# Side-chain changes in a minibinder against a bacterial ABM domain-containing protein

The target sequence: MFTVLATLKLQPGKEEEAEAVLQELAARVEAEEPGTLAYIFHRVQNEPTRIVVFEVYRDEGAFDAHRRGVLREFLGRLGPLLDSGSTKIEVLERIAGFQRS

The starting binder, 92 residues long: SNNGPPTPEELREVEEAVEEMQRLVKRKKRAIDEAFERGEITAEERTERLDAFDVVANGLFFEVMWALIDEPTEAAKKAVILAAIKIIEKLP

Modelled complex:
């Protein structure tokens, strides 16, 4: 398991457009990346520009495939919609917990 | 390559480089806005320049964020950030 937490900031006034692109991205990942086990976009409550993405990959190779594949196709479309310099990407190590099926 | 954990100074240098990149981005975008406010470019041209700039800058920030994950040393991470800064400096 290779777990990633991404934090994005949307440009103010572009939230609806950006979320539509992110919904399309999520659908493409679900359809095309069997090695991506979780790919969940969250809007931070009461912060309409802040998006948190929880990502679980089978392994680091699946994360590399995502970065070179579907994600790469969307970066051009996301570029005008994101606040430049606010993206944070963290690799997480699981210490405890569960997920019910 | 380095075998020990990074020193506090090495960690600070990488953080400062990221912050410099962030300040540069803000400065470049402010310059486009000011050109519009001075009447040197149209509202449509302002939008086009900001969008083109953000495509490149966000692409570079993703590459920097991935280098923070992928690169084995703080010196290598810093080198990637400084290269991105040089590219951004040359953008209109």
């Amino acid at each position: 398991m290779f777990t990633v937490l991404a934090t994005l900031k949307l440009q103010p006034g572009k939230e609806e457009e950006a979320e539509a692109v992110l919904q399309e991205l999520a659908a493409r990942v679900e359809a095309e990346e069997p090695g991506t086990l979780a790919y969940i976009f969250h809007r931070v409550q009461n912060e309409p520009t802040r998006i948190v993405v929880f990502e679980v990959y089978r392994d680091e190779g699946a994360f590399d495939a995502h970065r070179r594949g579907v994600l790469r196709e969307f970066l051009g479309r996301l570029g005008p919609l994101l606040d430049s310099g606010s993206t944070k990407i963290e690799v997480l190590e699981r210490i405890a917990g569960f997920q019910r099926s | 390559s380095n075998n020990g954990p990074p020193t506090p100074e090495e960690l600070r240098e990488v953080e400062e480089a990221v912050e410099e990149m962030q300040r540069l981005v803000k400065r470049k975008k402010r310059a486009i806005d000011e050109a519009f406010e001075r009447g040197e470019i149209t509202a449509e041209e302002r939008t086009e320049r900001l969008d083109a700039f953000d495509v490149v800058a966000n692409g570079l920030f993703f590459e920097v964020m991935w280098a923070l994950i992928d690169e084995p040393t703080e010196a290598a991470k810093k080198a990637v950030i400084l290269a991105a800064i040089k590219i951004i400096e040359k953008l209109p």

The site has a hydrophobic patch built from target L71, L75, L82, I89 and V91. Beside it, the target's stretch from G79 to G85 offers backbone groups and the S84 hydroxyl for hydrogen bonding. Target Q11 and K14 lie at one end, and E60 and R67 at the other.

The binder lays its second helix along this surface. Its D51, D54 and N58 make polar contacts, its F62, M65, W66 and I69 cover the patch, and its D70 pairs with target R67.

All structures here are computed, and each binding outcome is a prediction drawn from a modeled interface, not a measurement. Every candidate makes its changes to the baseline, the best binder so far.

## D to N at position 54, N to T at position 58

This candidate is predicted to associate about as readily as the baseline, which stays. Binder N54 gives up the hydrogen bonds to target Q11 and S84. T58 still bonds to the target backbone at G79, but not to L82 or S84. The contacts do not explain why these losses cost so little.

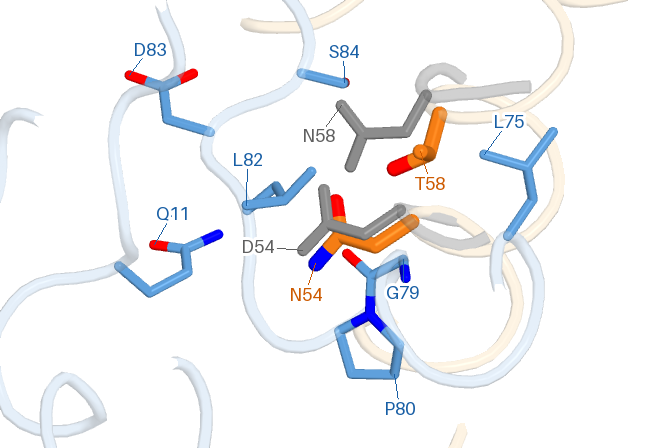
N to T at position 58 and D to N at position 54 near target Q11, G79 and S84, with old side chains gray, new ones orange and target residues blue. Dashes in these pictures mark polar contacts in a single prediction; a bond that most other predictions lack is treated as absent in the text.

## D to L at position 54, F to L at position 61

Against the baseline, this pair likely loses heavily on binding. Binder L54 rests on target P80 and cannot make aspartate's hydrogen bonds, while L61 touches target S84 and T87 rather than S84 and G85. Binder M65 and I69 also lose some packing, so the cost may be spread along the helix.

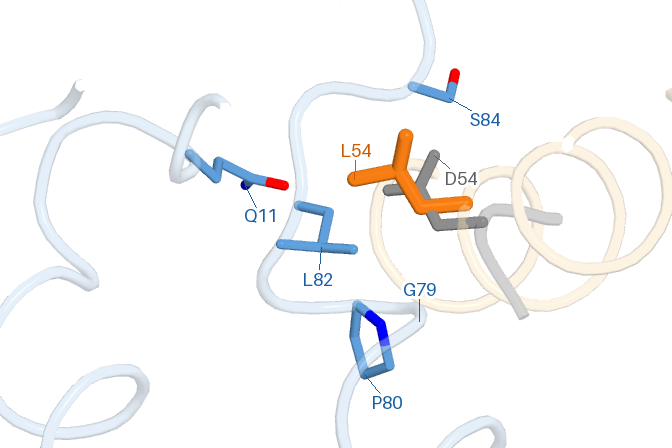
D to L at position 54, near target Q11, P80 and S84.

## V to F at position 55, F to M at position 61

The predicted grip on the target is far looser than before. Binder F55 meets target G76 instead of P80, and M61 only grazes the loop where the ring sat. Binder N58 also loses its hydrogen bond to target S84, suggesting a poorer fit along that loop.

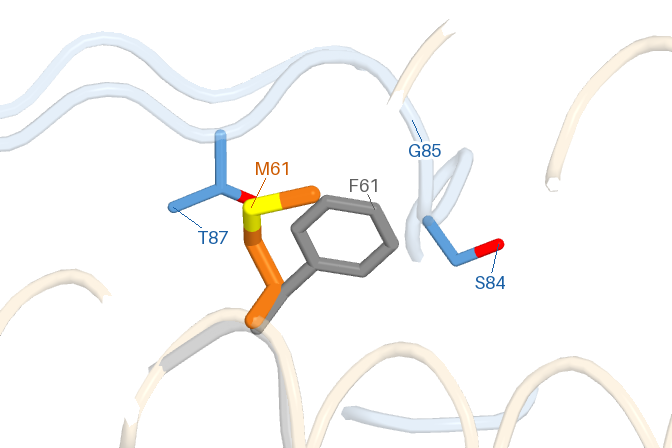
F to M at position 61, beside target S84, G85 and T87.

## Q to N at position 22, D to H at position 70

This candidate is expected to associate far less readily. On the binder's first helix, the shorter N22 no longer bonds to the backbone of target G85. H70 trades the salt bridge with target R67 for a hydrogen bond to E60. The binder shifts, perhaps because widely separated anchors change together.

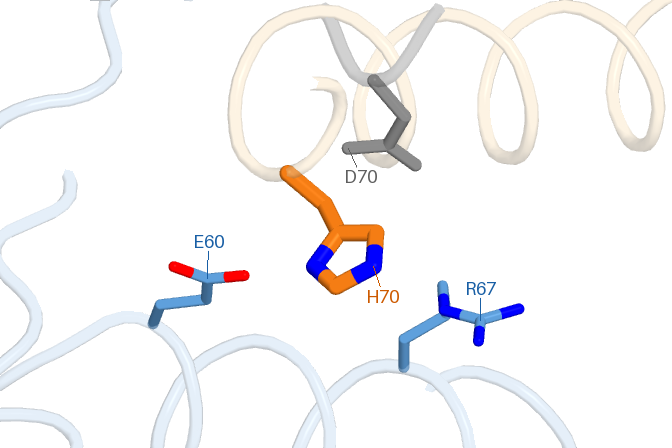
D to H at position 70, with target E60 and R67.

## Q to E at position 22, A to P at position 57

These changes likely lose on binding by a wide margin. No reliable bound arrangement emerges, so new contacts cannot be read. Glutamate lacks the donor group with which binder Q22 can bond to the backbone of target G85. Binder A57 only skims target S84, but proline there may distort the main binding helix.

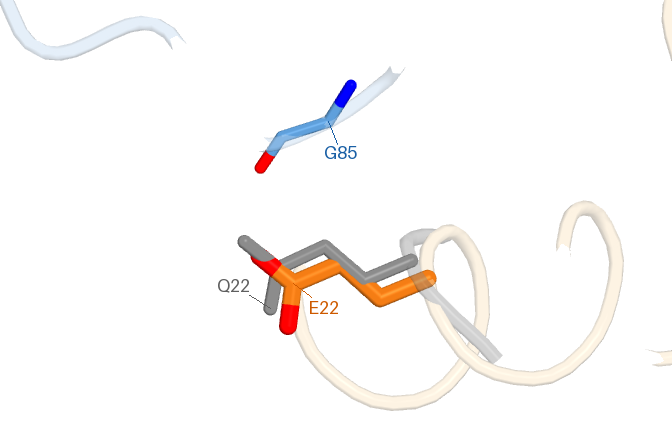
Q to E at position 22 near target G85, with the variant laid onto the baseline's pose.

## K to R at position 29, D to S at position 70

The expected grip is much looser, and the binder cannot be placed with confidence. In the baseline, its K29 hardly reaches target Q11 and S84, whereas D70 pairs with target R67. Removing that negative charge is a plausible cause, though the arginine may contribute.

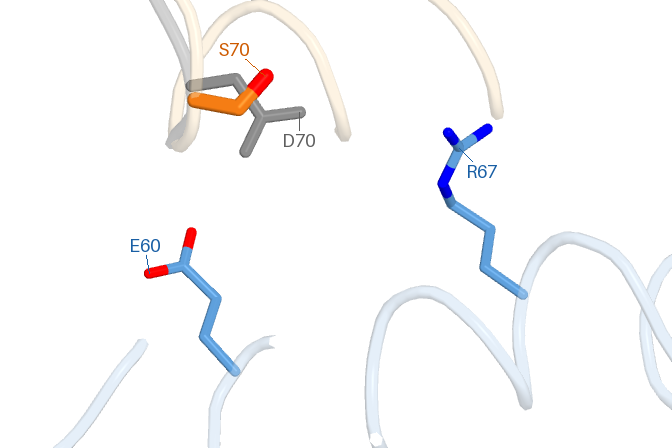
D to S at position 70, near target E60 and R67.

## D to E at position 54, F to I at position 61

This variant is predicted to associate about as readily as the baseline and is not kept. Binder E54 preserves the hydrogen bonds to target Q11 and S84, and I61 lies against target S84 and T87. A new salt bridge from binder K29 to target D83 may help offset hydrogen bonds lost by binder Q22 and N58.

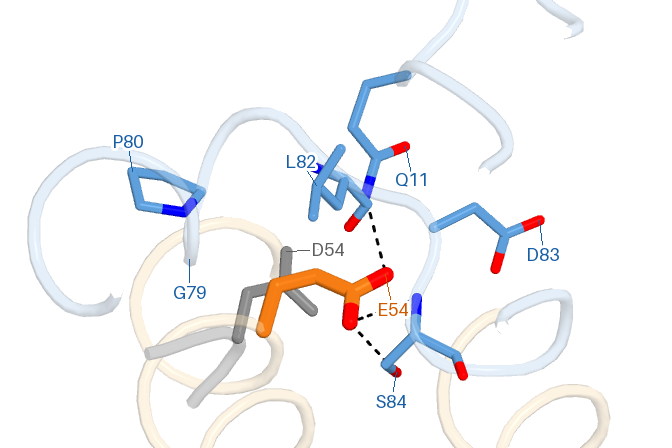
D to E at position 54, near target Q11, D83 and S84.

## F to I at position 61, D to E at position 70

Against the baseline, this pair likely loses badly on binding, with no dependable model of the complex. Since the previous candidate tolerates I61, suspicion falls on E70, whose extra length may misplace its charge near target E60 and R67. However, E54 could have been compensating in that candidate.

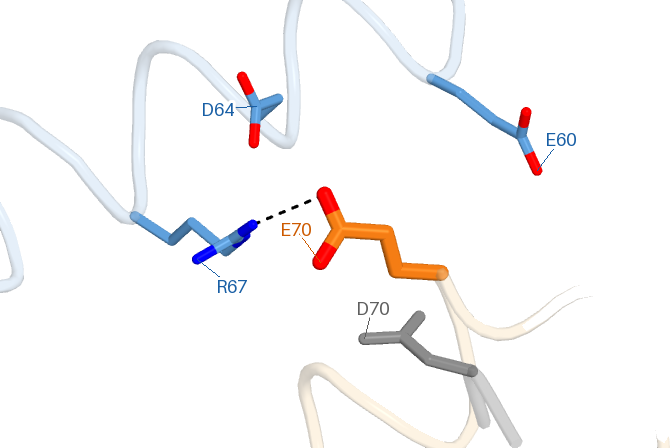
D to E at position 70, with target E60, D64 and R67.

## N to D at position 58, F to H at position 62

The computed grip is far looser, and the binder's placement is uncertain. Aspartate cannot donate hydrogen bonds to the target backbone at G79 and L82 as asparagine can. Histidine puts a polar ring where phenylalanine meets target L75, L82 and I89. Either mismatch could be responsible.

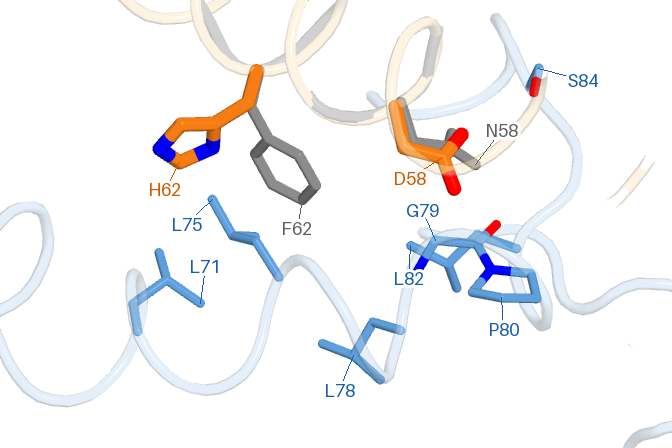
F to H at position 62 and N to D at position 58, laid onto the baseline's pose near target L75, G79 and L82.

## V to R at position 55, M to Q at position 65

This candidate is predicted to associate more readily and becomes the baseline. Binder R55 keeps valine's contact with target P80 and reaches on to bond with the backbone of G76. Q65 keeps methionine's packing against target T87 and I89, adds K88, and bonds to the I89 backbone. Adding backbone hydrogen bonds without sacrificing packing probably explains the gain, though neither change is tested alone.

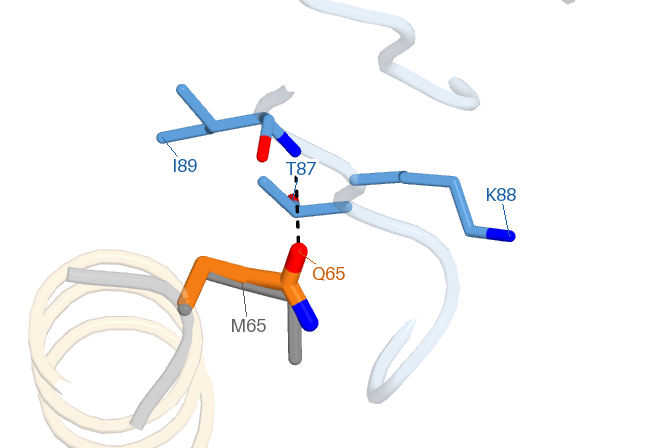
M to Q at position 65, beside target T87, K88 and I89.

## F to M at position 62, W to V at position 66

Against the new baseline, these changes likely lose on binding. The binder shifts and both positions leave the hydrophobic patch, M62 for target G79 and P80, and V66 for target R72. Binder D51 also loses its salt bridge to target K14. The large rings may help hold the helix in register.

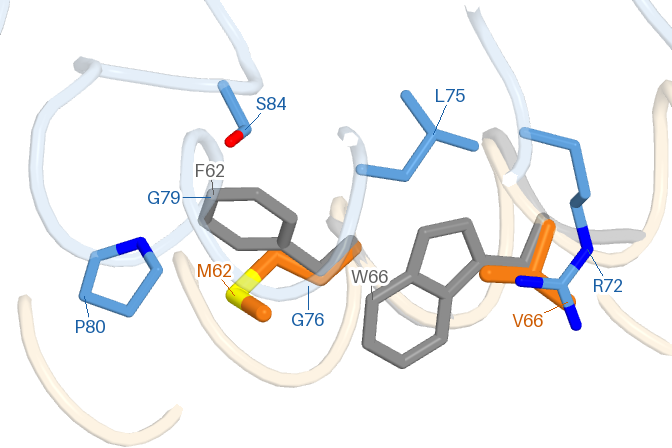
F to M at position 62 and W to V at position 66 near target R72, G79 and P80, with the old binder laid onto the new pose.

## Q to N at position 65, D to E at position 70

The modeled grip is much looser than before. The shorter binder N65 bonds to the target backbone at T87 instead of I89 and stops packing against T87 and K88. E70 retains the salt bridge to target R67 but approaches the negative D64 in place of E60. Preserving the functional groups seems insufficient when their reach changes.

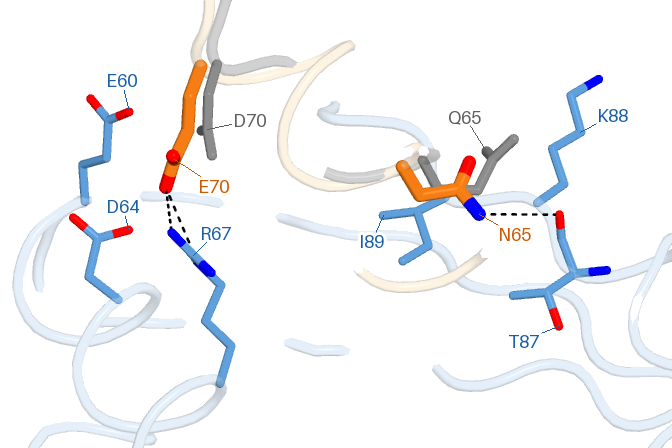
Q to N at position 65 and D to E at position 70, with target D64, R67, T87 and I89.

## N to Q at position 58, Q to I at position 65

This variant is expected to associate far less readily. Both side chains still touch the target, Q58 at G79 and S84, and I65 at T87 and I89. Neither keeps its predecessor's hydrogen bonding to the target backbone, which may account for the decline.

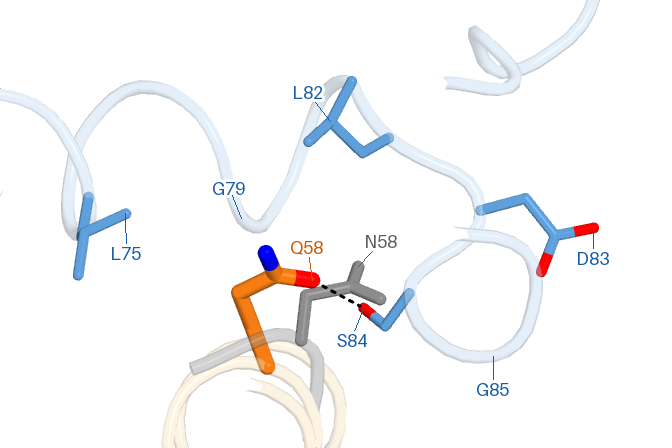
N to Q at position 58, near target G79, L82 and S84.

## R to K at position 55, D to P at position 70

This pair likely loses heavily on binding and yields no trustworthy bound structure. Lysine may not reproduce arginine's bond to the backbone of target G76. Proline removes the charge facing target R67 and may also disturb the binder's helix.

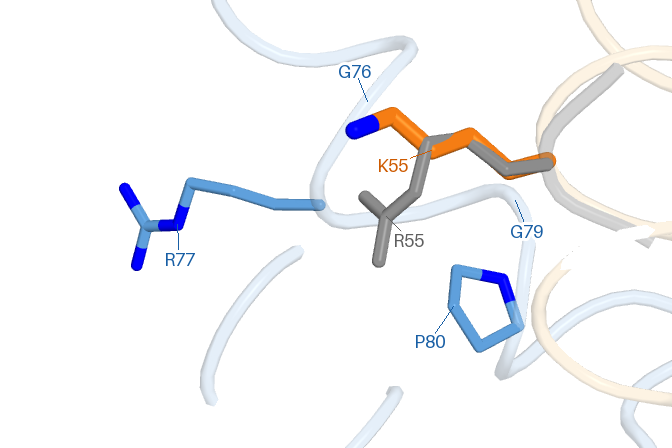
R to K at position 55, near target G76 and P80.

## D to W at position 54, I to L at position 69

The predicted grip is far looser. Binder W54 leans on target Q11 and D83 without aspartate's hydrogen bonds, while L69 keeps target F63 but loses I89 and V91. Binder F62 also loses much of its packing, suggesting that the helix sits less well on the patch.

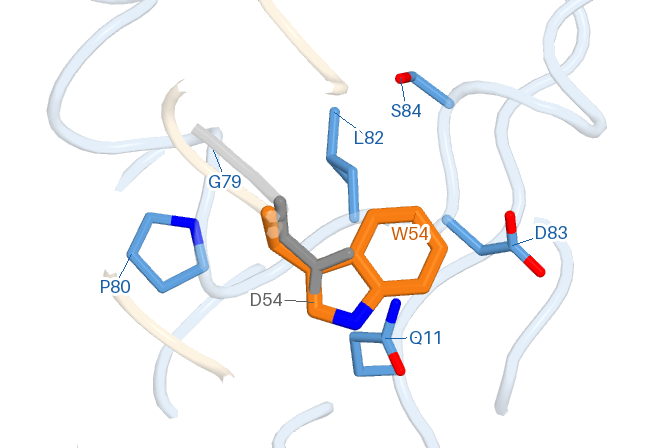
D to W at position 54, near target Q11, D83 and S84.

## F to G at position 61, F to M at position 62

This candidate is predicted to associate less readily than the baseline. Binder G61 has no side chain to cover target S84 and G85. M62 reaches target L75 and I89 but misses L82 and T87. Thinner packing is the likely cost.

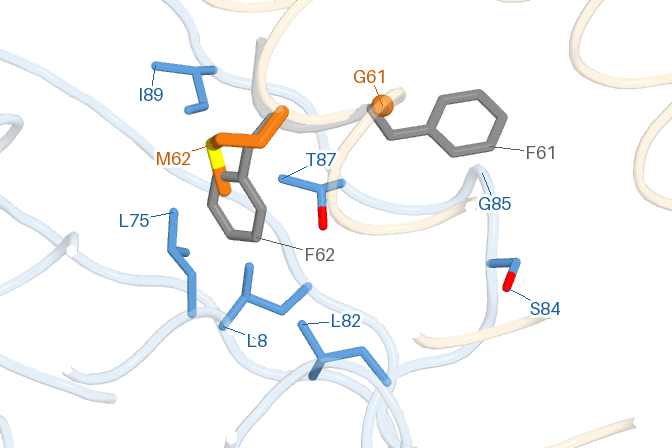
F to M at position 62 and F to G at position 61, with target L75, S84, G85 and I89.

## V to Y at position 18, W to F at position 66

Against the baseline, this pair likely wins on binding, and both changes are carried forward. Binder Y18 brushes target G85 and T87, where valine makes no lasting contact. F66 meets target R67, L71 and I89 just as tryptophan does, and binder Q65 gains a bond to the backbone of target T87. The smaller ring may let the helix settle better, but tyrosine could share the credit.

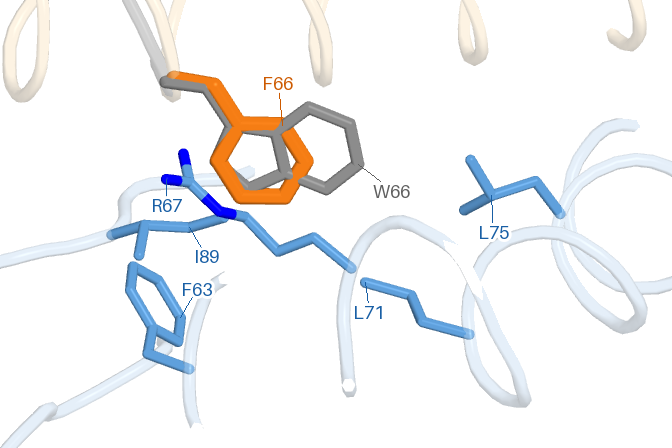
W to F at position 66, near target R67, L71 and I89.

## A to K at position 31, K to A at position 90

The expected grip is essentially no tighter or looser, so the baseline stays. These positions, on the binder's first and third helices, make no sustained contact with the target before or after, which fits the outcome.

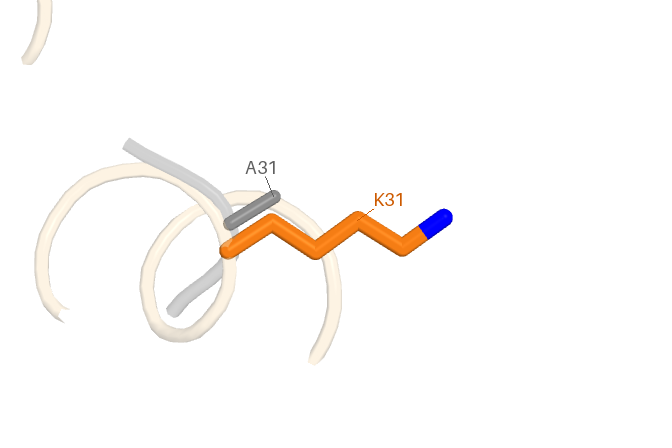
A to K at position 31, with no target residue close enough to draw.

## D to N at position 51, F to Y at position 61

This variant is predicted to associate about as readily as the baseline and is not adopted. Binder N51 replaces the salt bridge to target K14 with a hydrogen bond, and Y61 covers target S84 and G85 as phenylalanine does. Binder Y18 takes over from Q22 in bonding to target G85. These appear to be even exchanges.

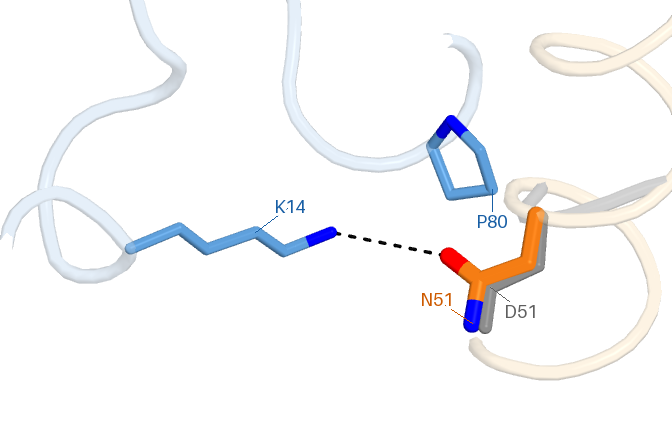
D to N at position 51, with target K14 and P80.

## What this target wants from a binder

The best design overall: SNNGPPTPEELREVEEAYEEMQRLVKRKKRAIDEAFERGEITAEERTERLDAFDRVANGLFFEVQFALIDEPTEAAKKAVILAAIKIIEKLP

It carries V to Y at position 18, V to R at position 55, M to Q at position 65 and W to F at position 66. It is predicted to bind far better than the start, with a confidently modeled interface.

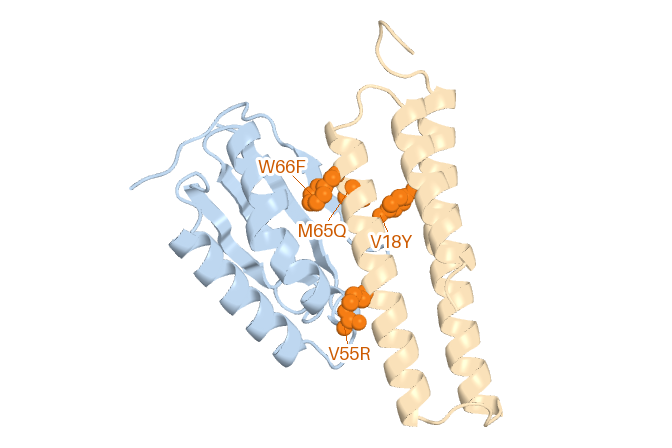
The final complex, with the target pale blue, the binder pale orange and side chains that differ from the start as orange spheres.

Because the changes come in pairs, preferences at single positions are inferences. The predictions favor a helix that covers the hydrophobic patch with aromatic rings at binder positions 62 and 66 and isoleucine at 69. Around this core, they favor side chains of the right length to bond with the target backbone: binder R55 to target G76, N58 to G79 and L82, Q65 to T87 and I89, and Q22 to G85.

At the edges, the predictions favor binder D70 opposite target R67, since every candidate replacing it fares far worse. Other binder positions allow more freedom: asparagine at 51, asparagine or glutamate at 54, threonine at 58, and tyrosine or, in one pairing, isoleucine at 61 all appear in predicted ties.

The predictions argue against hydrophobic bulk at binder position 54, giving up phenylalanine at 62, and proline in the binding helix. They also advise caution with conservative-looking changes at 58, 65 and 70, where a single methylene can alter what a side chain reaches.